# Designing a nanobody against a MarR family regulator

The target is a MarR family DNA-binding transcriptional regulator from Arthrobacter.

Target sequence: MPMGYWVRRLDASLQAQLDSTLARVHLSRRQWQVLDTLSAAPVTPAEIRDALRPFNAADGGGGQERDLAALVRRGLVLLLDDRLALTEAGSALRSEAAGLVEAARRELTAGIGADEYSIAVSVLERMSNNADRLASR

Starting nanobody, numbered sequentially along the chain: QVQLVESGGGLVQAGGTLKLSCAASGSLSSLIIMAWYRQAPGKQRELVASILGSDSTNYADSVKGRFTISKDNAENTLYLRMNSLKPEDTAVYYCKALERELLGSTHYWGQGTQVTVSS

This is the structural model for those sequences.
Amino acid sequence: MPMGYWVRRLDASLQAQLDSTLARVHLSRRQWQVLDTLSAAPVTPAEIRDALRPFNAADGGGGQERDLAALVRRGLVLLLDDRLALTEAGSALRSEAAGLVEAARRELTAGIGADEYSIAVSVLERMSNNADRLASR
Amino acid sequence: QVQLVESGGGLVQAGGTLKLSCAASGSLSSLIIMAWYRQAPGKQRELVASILGSDSTNYADSVKGRFTISKDNAENTLYLRMNSLKPEDTAVYYCKALERELLGSTHYWGQGTQVTVSS
């Protein structure tokens, strides 16, 4: 099978698996990504949109506002000094979700050695950079 | 797999300056957020400063105006320039990075570097 087929199939399967996993804790994929990013540092709404744009390119922009509003309504995220930050409840839910995501990741990579994984990541990154250079010509 | 190695810590007198470095083993281009955290004895680890891939920065109120976070993508290195150091800045300083990964993200921590500010 050509690389393009496997790349598209894997991407679709990963998104479906993530959605299924996160449904168990009542989070959308986008909501999870927001919580996970905020666990590293507080950021502005614009900054988090830009940080997540490569992974949500098909969104068109409107979905983030709805997801942020939902997270605030649920008491998981708050806006302080124009920056989003996790509440204690948000941090706890993020940690629970992270555990489920990590378990799913371990199953998806079962039977794949760390060296094999690293090589695959390097190849995909290098091809992506090449594609970006061609698109900018 | 990103490895983070801090350096530049040490003993300095109050009012002094230090520059911490965090060398990353890979490209910074895949990192969403890089940050400096610190932990004083008996205290919780706290955010000091953060920088995004867009170079947007954020600082804790206690260090604002005194510390500057920066990165050098060519050298794959994160920096923290600390001016007007106070005894209250005494802590182990940790480099942190967030990288987007399969299904989520990976959080990397450095081993830490000790900063001691004497009165």
């Amino acid at each position: 099978m050509p690389m393009g087929y496997w790349v598209r199939r894997l991407d679709a399967s990963l998104q479906a698996q993530l959605d299924s996993t996160l449904a168990r804790v009542h989070l959308s994929r986008r909501q999870w990504q927001v919580l996970d990013t905020l666990s590293a540092a507080p950021v502005t709404p614009a900054e988090i949109r830009d940080a997540l744009r490569p992974f949500n390119a098909a969104d068109g922009g409107g979905g983030q506002e709805r997801d942020l509003a939902a997270l605030v309504r649920r008491g998981l995220v708050l806006l302080l000094d124009d920056r989003l930050a996790l509440t204690e409840a948000g941090s706890a839910l993020r940690s629970e979700a992270a555990g489920l995501v990590e378990a799913a990741r371990r199953e998806l990579t079962a039977g794949i050695g760390a060296d094999e994984y690293s090589i695959a990541v390097s190849v995909l990154e290098r091809m992506s950079n090449n594609a970006d250079r061609l698109a900018s010509r | 797999q990103v490895q983070l190695v801090e350096s530049g810590g040490g003993l300095v007198q109050a009012g002094g300056t230090l520059k911490l470095s965090c060398a990353a083993s890979g490209s910074l281009s895949s990192l969403i957020i890089m940050a400096w955290y610190r932990q004083a004895p008996g205290k919780q680890r706290e955010l000091v400063a953060s920088i995004l891939g867009s170079d947007s920065t954020n600082y804790a109120d206690s260090v604002k105006g005194r510390f500057t976070i920066s990165k050098d993508n060519a050298e794959n290195t994160l920096y923290l320039r600390m001016n007007s150091l106070k005894p209250e800045d005494t802590a182990v300083y940790y480099c942190k990075a967030l990288e987007r990964e399969l299904l989520g993200s990976t959080h990397y921590w450095g081993q830490g570097t000790q900063v001691t500010v004497s009165s």

Every binding outcome here rests on an assessment of predicted structures, so structures and outcomes alike are computed rather than measured.

## CDR3 and the CDR2 flank

Relative to the starting design, is the S56G/S105N mutant a tighter or a looser binder?

Prediction: Tighter. In CDR2, glycine gives up the serine's hydrogen bond to target E47. In CDR3, the longer asparagine still hydrogen bonds to target D36 and also reaches Q33. That wider polar reach may outweigh the loss, although neither mutation is tested alone. This mutant becomes the running best.

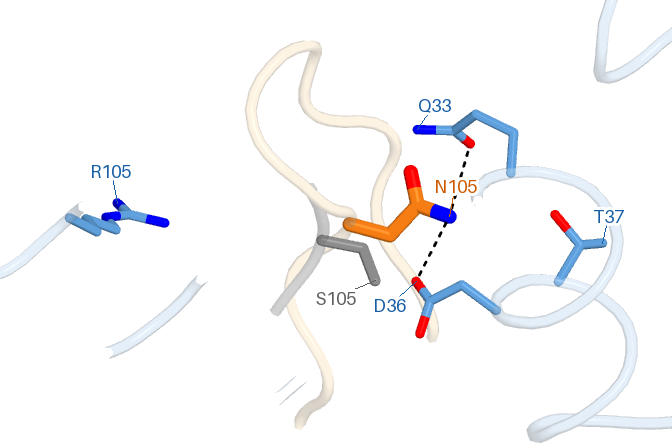
S105N beside target Q33, D36, T37 and R105, with the old side chain gray, the new one orange and target residues blue. Dashes in these pictures mark polar contacts in a single prediction; a bond that most other predictions lack is treated as absent in the text.

What verdict describes the binding consequence of E101Y?

Prediction: Improvement. In the running best, the glutamate only grazes target Q33, whereas tyrosine lies against target R105 and Y117. Neighboring binder L102 also gains contacts with target L14, L108 and R105. An aromatic ring probably suits the broad surfaces that arginine and tyrosine offer. This lone mutation earns the credit and is carried forward.

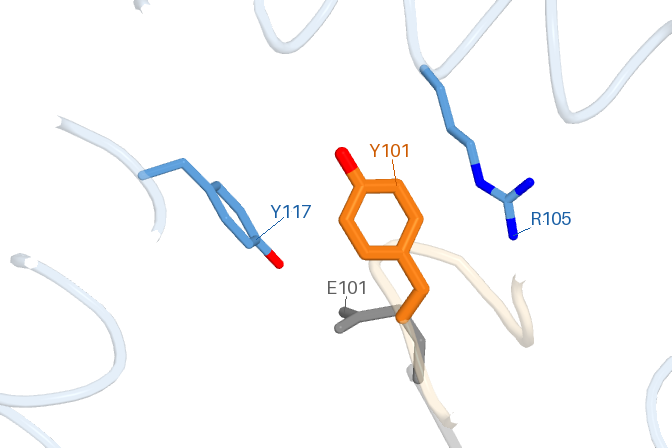
E101Y with target R105 and Y117.

Following R100Y/L103E, how does the binder compare with the running best?

Prediction: It binds worse. Binder Y100 trades a hydrogen bond with the backbone of target A51 for one with T37. Binder L103 had nestled among target L18, V101, A104, R105 and L108, its backbone bonded to W32, but glutamate makes only glancing contacts. Placing a charge in this largely nonpolar patch is a likely cost.

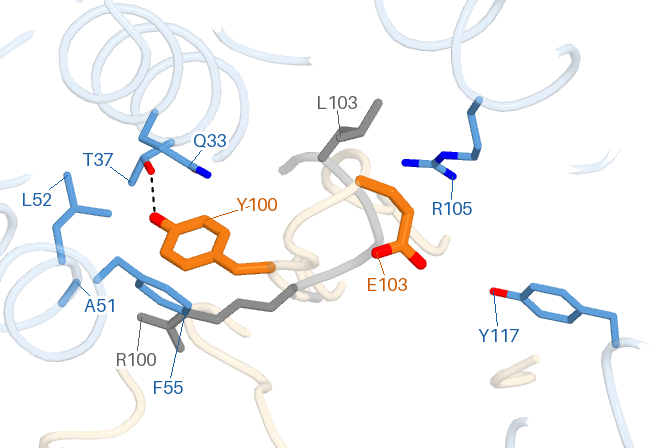
R100Y/L103E among target Q33, T37, A51, F55, R105 and Y117.

Does Y101F/N105Y make a tighter or a looser binder than the running best?

Prediction: Much looser. Binder F101 keeps the ring contacts with target R105 and Y117. Binder Y105 rests against target Q33 and D36 but lacks the asparagine's side-chain hydrogen bonds to them. Those lost bonds seem the likelier cause, though the missing hydroxyl at binder position 101 may matter too.

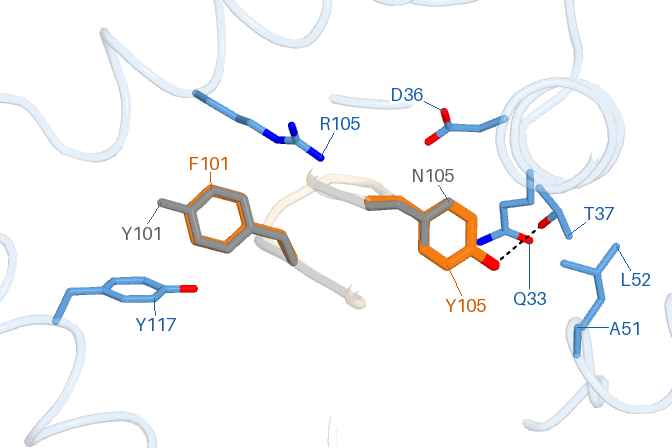
Y101F/N105Y with target Q33, D36, T37, R105 and Y117.

What does S50R/L102K do to binding?

Prediction: Decline, and a large one. Binder R50 gains a salt bridge with target E47 and a hydrogen bond to the backbone of P42. Binder K102, however, finds no stable partner, where leucine had touched target L14, R105, L108 and Y117. The new polar bonds apparently cannot offset the packing lost here and elsewhere.

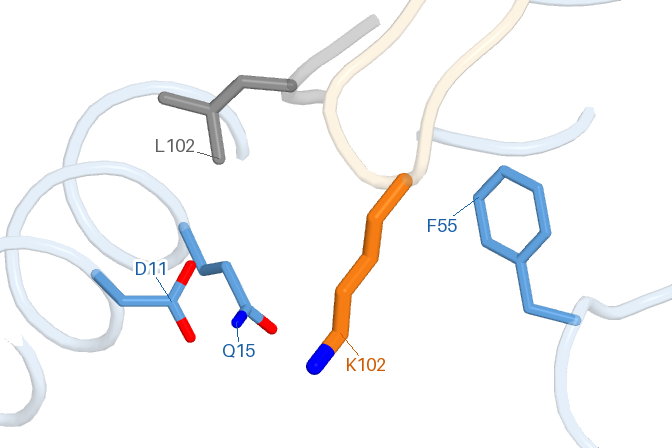
L102K near target D11, Q15 and F55, with the old binder laid onto the new pose.

With L102E/G104H, how does binding compare with that of the running best?

Prediction: It is comparable. The nanobody shifts, and its E102 meets target P54 instead of the leucine's former partners, while its H104 makes no lasting contact. New interactions, including a hydrogen bond from binder S54 to target E47, may compensate. Losing this leucine is therefore not always costly in the models, but the running best stays unchanged.

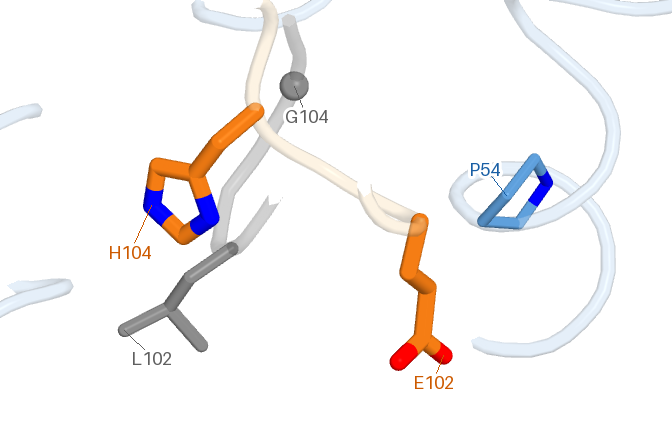
L102E/G104H and target P54, with the old binder superimposed on the new pose.

## The middle of CDR3, with CDR1 and CDR2

Is the I33W/L103W mutant tighter or looser than the running best?

Prediction: Far looser. Binder I33 had touched target A40 and A41, and binder L103 had occupied the nonpolar patch around target L18. The mutant cannot be placed reliably on the target, so there are no new contacts to interpret. Tryptophan may simply be too bulky at one or both sites.

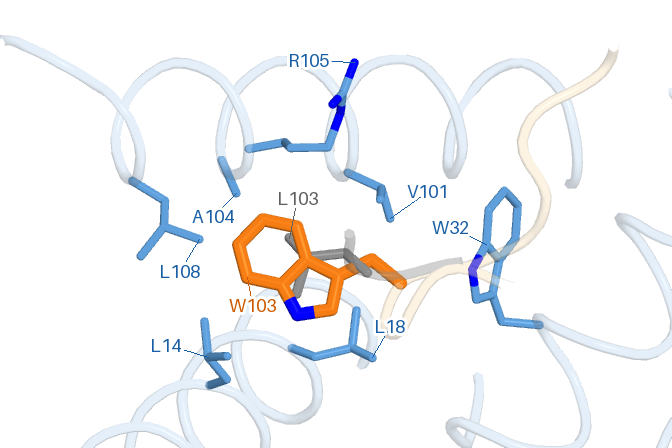
L103W with target L14, L18, W32, V101, A104, R105 and L108.

Which word sums up the effect of L98M/L102F on binding?

Prediction: Improvement. Binder M98 touches target T37 and A40, as leucine did. Binder F102 keeps the backbone hydrogen bond to target R105 and the packing with R105, L108 and Y117, while exchanging L14 for T109. The ring plausibly covers this helical surface better, though methionine may contribute. Both mutations join the running best.

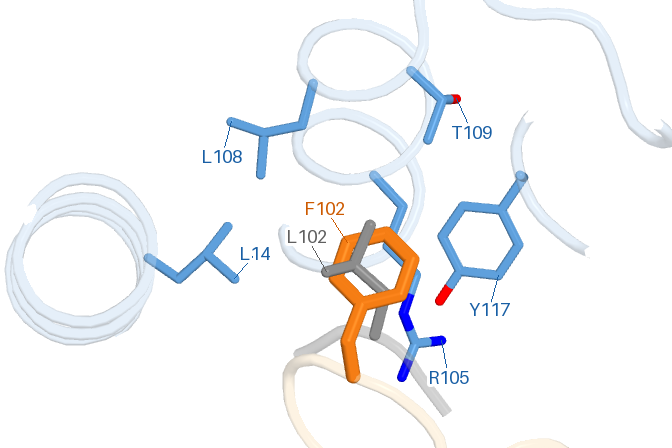
L102F among target L14, R105, L108, T109 and Y117.

After G56R/L103A, how does the binder fare against the running best?

Prediction: It binds much worse. Binder R56 forms a salt bridge with target E47 but also approaches the like-charged R83. Binder A103 scarcely reaches target L18, where leucine had contacted L14, L18 and V101, and the nanobody shifts. Charge repulsion and an underfilled nonpolar patch are both reasonable explanations.

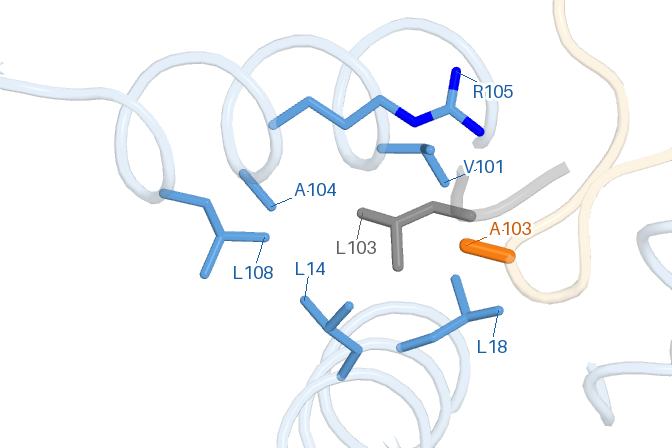
L103A with target L14, L18, V101, A104, R105 and L108.

Does I33S/L103K tighten or loosen binding relative to the running best?

Prediction: It loosens binding greatly. The small serine retains little of the isoleucine's contact with target A40. In a shifted pose, binder K103 leaves the leucine's patch for target P54 and F55, close to the positive R29. Together with the earlier glutamate, this suggests that neither charge suits binder position 103, although each came with another mutation.

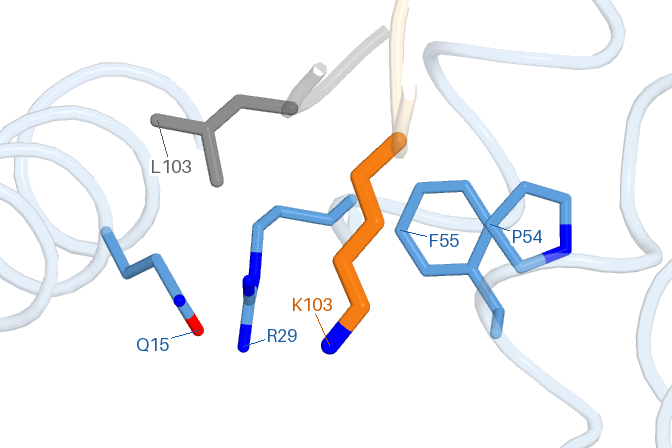
L103K near target Q15, R29, P54 and F55, with the old binder laid onto the new pose.

What is the binding consequence of S50I/Y101N?

Prediction: Decline, by a wide margin. Binder I50 makes fuller contact with target A41 than serine did, but binder N101 only brushes target R105 and Y117. A short amide probably cannot replace the surface of a tyrosine ring. Binder T57 also loses its backbone hydrogen bond to target R83, so the cost may be shared.

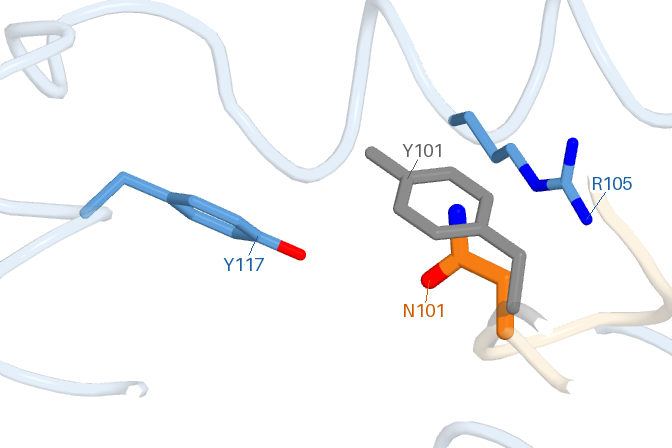
Y101N beside target R105 and Y117.

## The first half of CDR3 and its neighbors

Following A35P/R100L, how does binding compare with that of the running best?

Prediction: It is far worse. Binder position 35 hardly meets target A40 before or after, and binder L100 packs against target P54 and F55, where arginine had only skimmed P54. These local contacts do not explain the result. Proline may distort the nanobody's strand, which would fit losses elsewhere, such as the backbone bond from binder F102 to target R105.

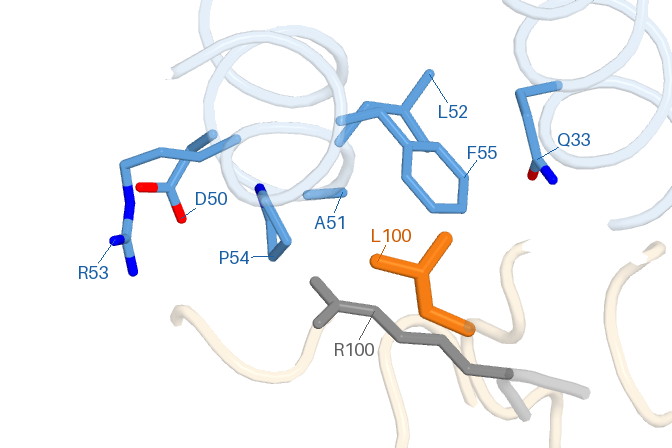
R100L with target Q33 and the stretch from D50 to F55.

Compared with the running best, is K96R/Y101W a tighter or a looser binder?

Prediction: Much looser. Binder R96 stays against target A40 and adds a hydrogen bond to the backbone of S39. Binder W101 keeps target R105 but loses Y117, and adjacent binder F102 loses its contacts with target R105 and L108. The larger ring may unsettle the loop, although the arginine could also be responsible.

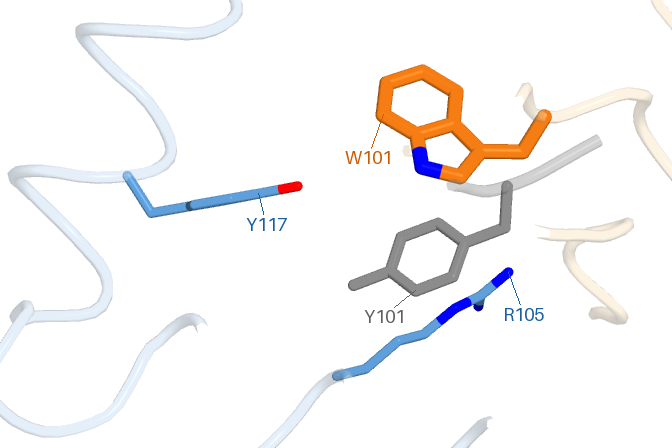
Y101W with target R105 and Y117.

Which verdict captures what S50T/M98F does to binding?

Prediction: Decline, and a steep one. Binder S50 had lightly touched target A41, and binder M98 had rested on target T37 and A40. No dependable arrangement of the mutant complex emerges, so contacts cannot identify the cause. One possibility is that a rigid ring fits poorly where leucine and methionine are both accommodated.

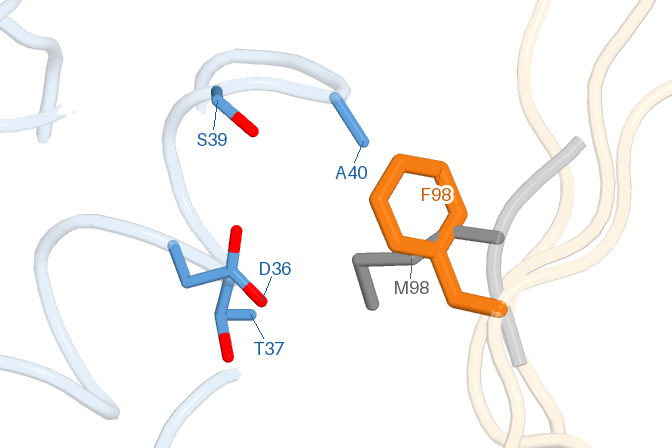
M98F beside target D36, T37, S39 and A40.

With F102S alone, how does the binder compare with the running best?

Prediction: It binds worse. Phenylalanine had covered target R105, L108, T109 and Y117, whereas serine merely grazes P54. Binder Y101 also loses target R105, and binder L103 loses target L14 and L18. The ring appears to help seat its neighbors in this pose, and a new hydrogen bond from binder S54 to target E47 does not make up the difference.

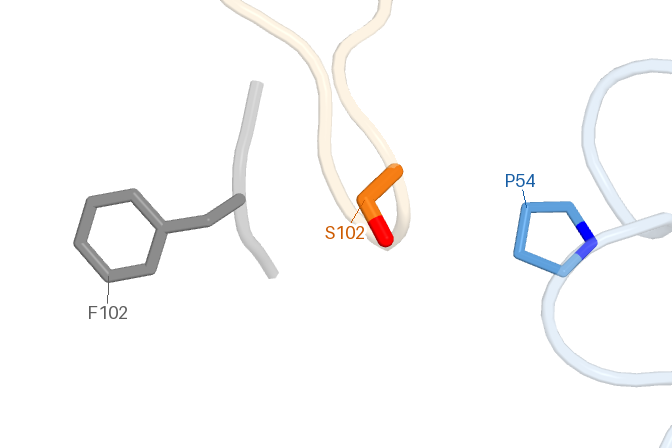
F102S and target P54, with the old binder superimposed on the new pose.

## CDR1 alongside CDR3

Is A35L/R100V a tighter or a looser binder than the running best?

Prediction: Far looser. The original alanine and arginine make only marginal contact with target A40 and P54, respectively, and the mutant's placement is too uncertain to read. Contacts therefore offer no explanation. Leucine might crowd the nanobody's own structure, or the branched valine might alter the shape of CDR3.

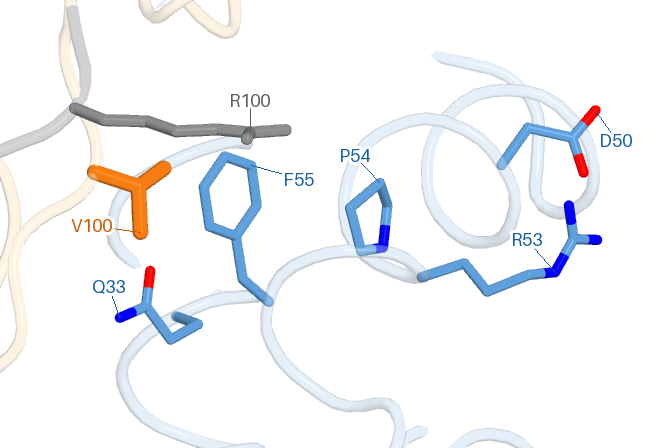
R100V with target Q33, D50, R53, P54 and F55.

How does I33M/F102Q affect binding?

Prediction: Decline, and a marked one. Binder M33 keeps target A40 and adds A41. Binder Q102 gives up the ring's packing and the backbone bond to target R105, making only faint contact with target D11, L14 and L18. The result with serine points to the lost phenylalanine, although methionine may add to the cost.

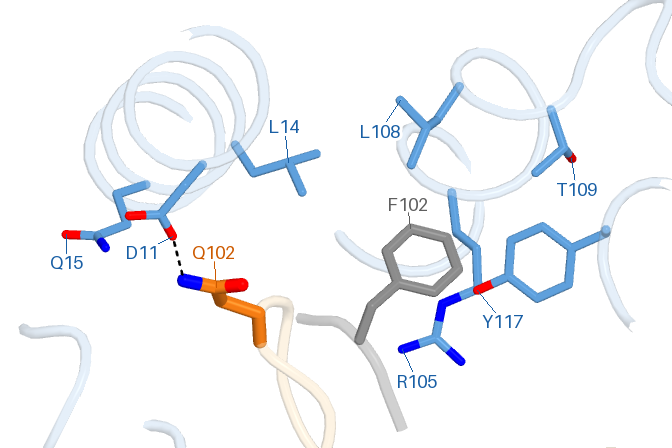
F102Q among target D11, L14, Q15, R105, L108, T109 and Y117.

## The whole interface

The overall best design carries S56G/L98M/E101Y/L102F/S105N. It is predicted to bind far better than the starting nanobody, and its interface is modelled with confidence.

Final sequence: QVQLVESGGGLVQAGGTLKLSCAASGSLSSLIIMAWYRQAPGKQRELVASILGSDGTNYADSVKGRFTISKDNAENTLYLRMNSLKPEDTAVYYCKAMERYFLGNTHYWGQGTQVTVSS

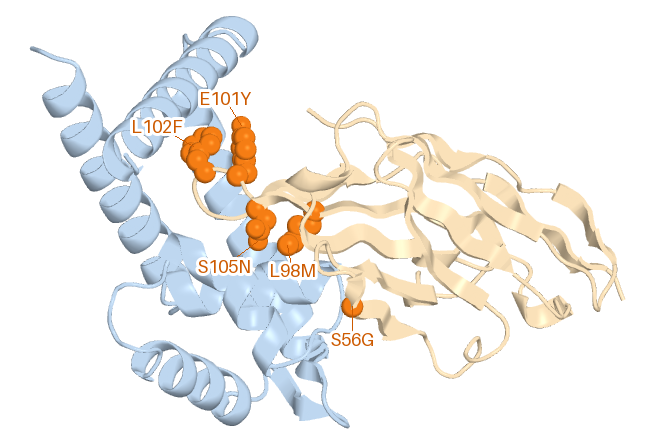
The final complex, with the target pale blue, the binder pale orange and the side chains that differ from the start as orange spheres.

The predictions favor a CDR3 that lays aromatic and nonpolar side chains on the target's helices. Binder position 101 prefers tyrosine, against target R105 and Y117. Position 102 prefers phenylalanine, against target R105, L108, T109 and Y117. Position 103 does best with leucine, against target L14, L18 and V101. Single mutations support the first two choices, while the third is inferred from paired ones.

Beside this cluster, the favored design offers hydrogen bonding groups: binder N105 to target Q33 and D36, and binder H107 to target D36. Its flexible M98 covers target T37 and A40, and its I33, Y37, L47 and K96 gather around target A40 and P42. In CDR2, binder T57 and N58 hydrogen bond to target R83.

The predictions generally disfavor small or polar replacements for the rings at binder positions 101 and 102, although L102E/G104H matches its leucine parent in a shifted pose. With less certainty, because the mutations come in pairs, they also disfavor a charged, tiny or very bulky residue at 103, tryptophan at 101, rings at 98 or 105, and the changes tried at 33, 35, 50 and 100. Above all, they favor keeping CDR3 seated, since neither mutant that adds a salt bridge to target E47 while giving up CDR3 packing comes out ahead.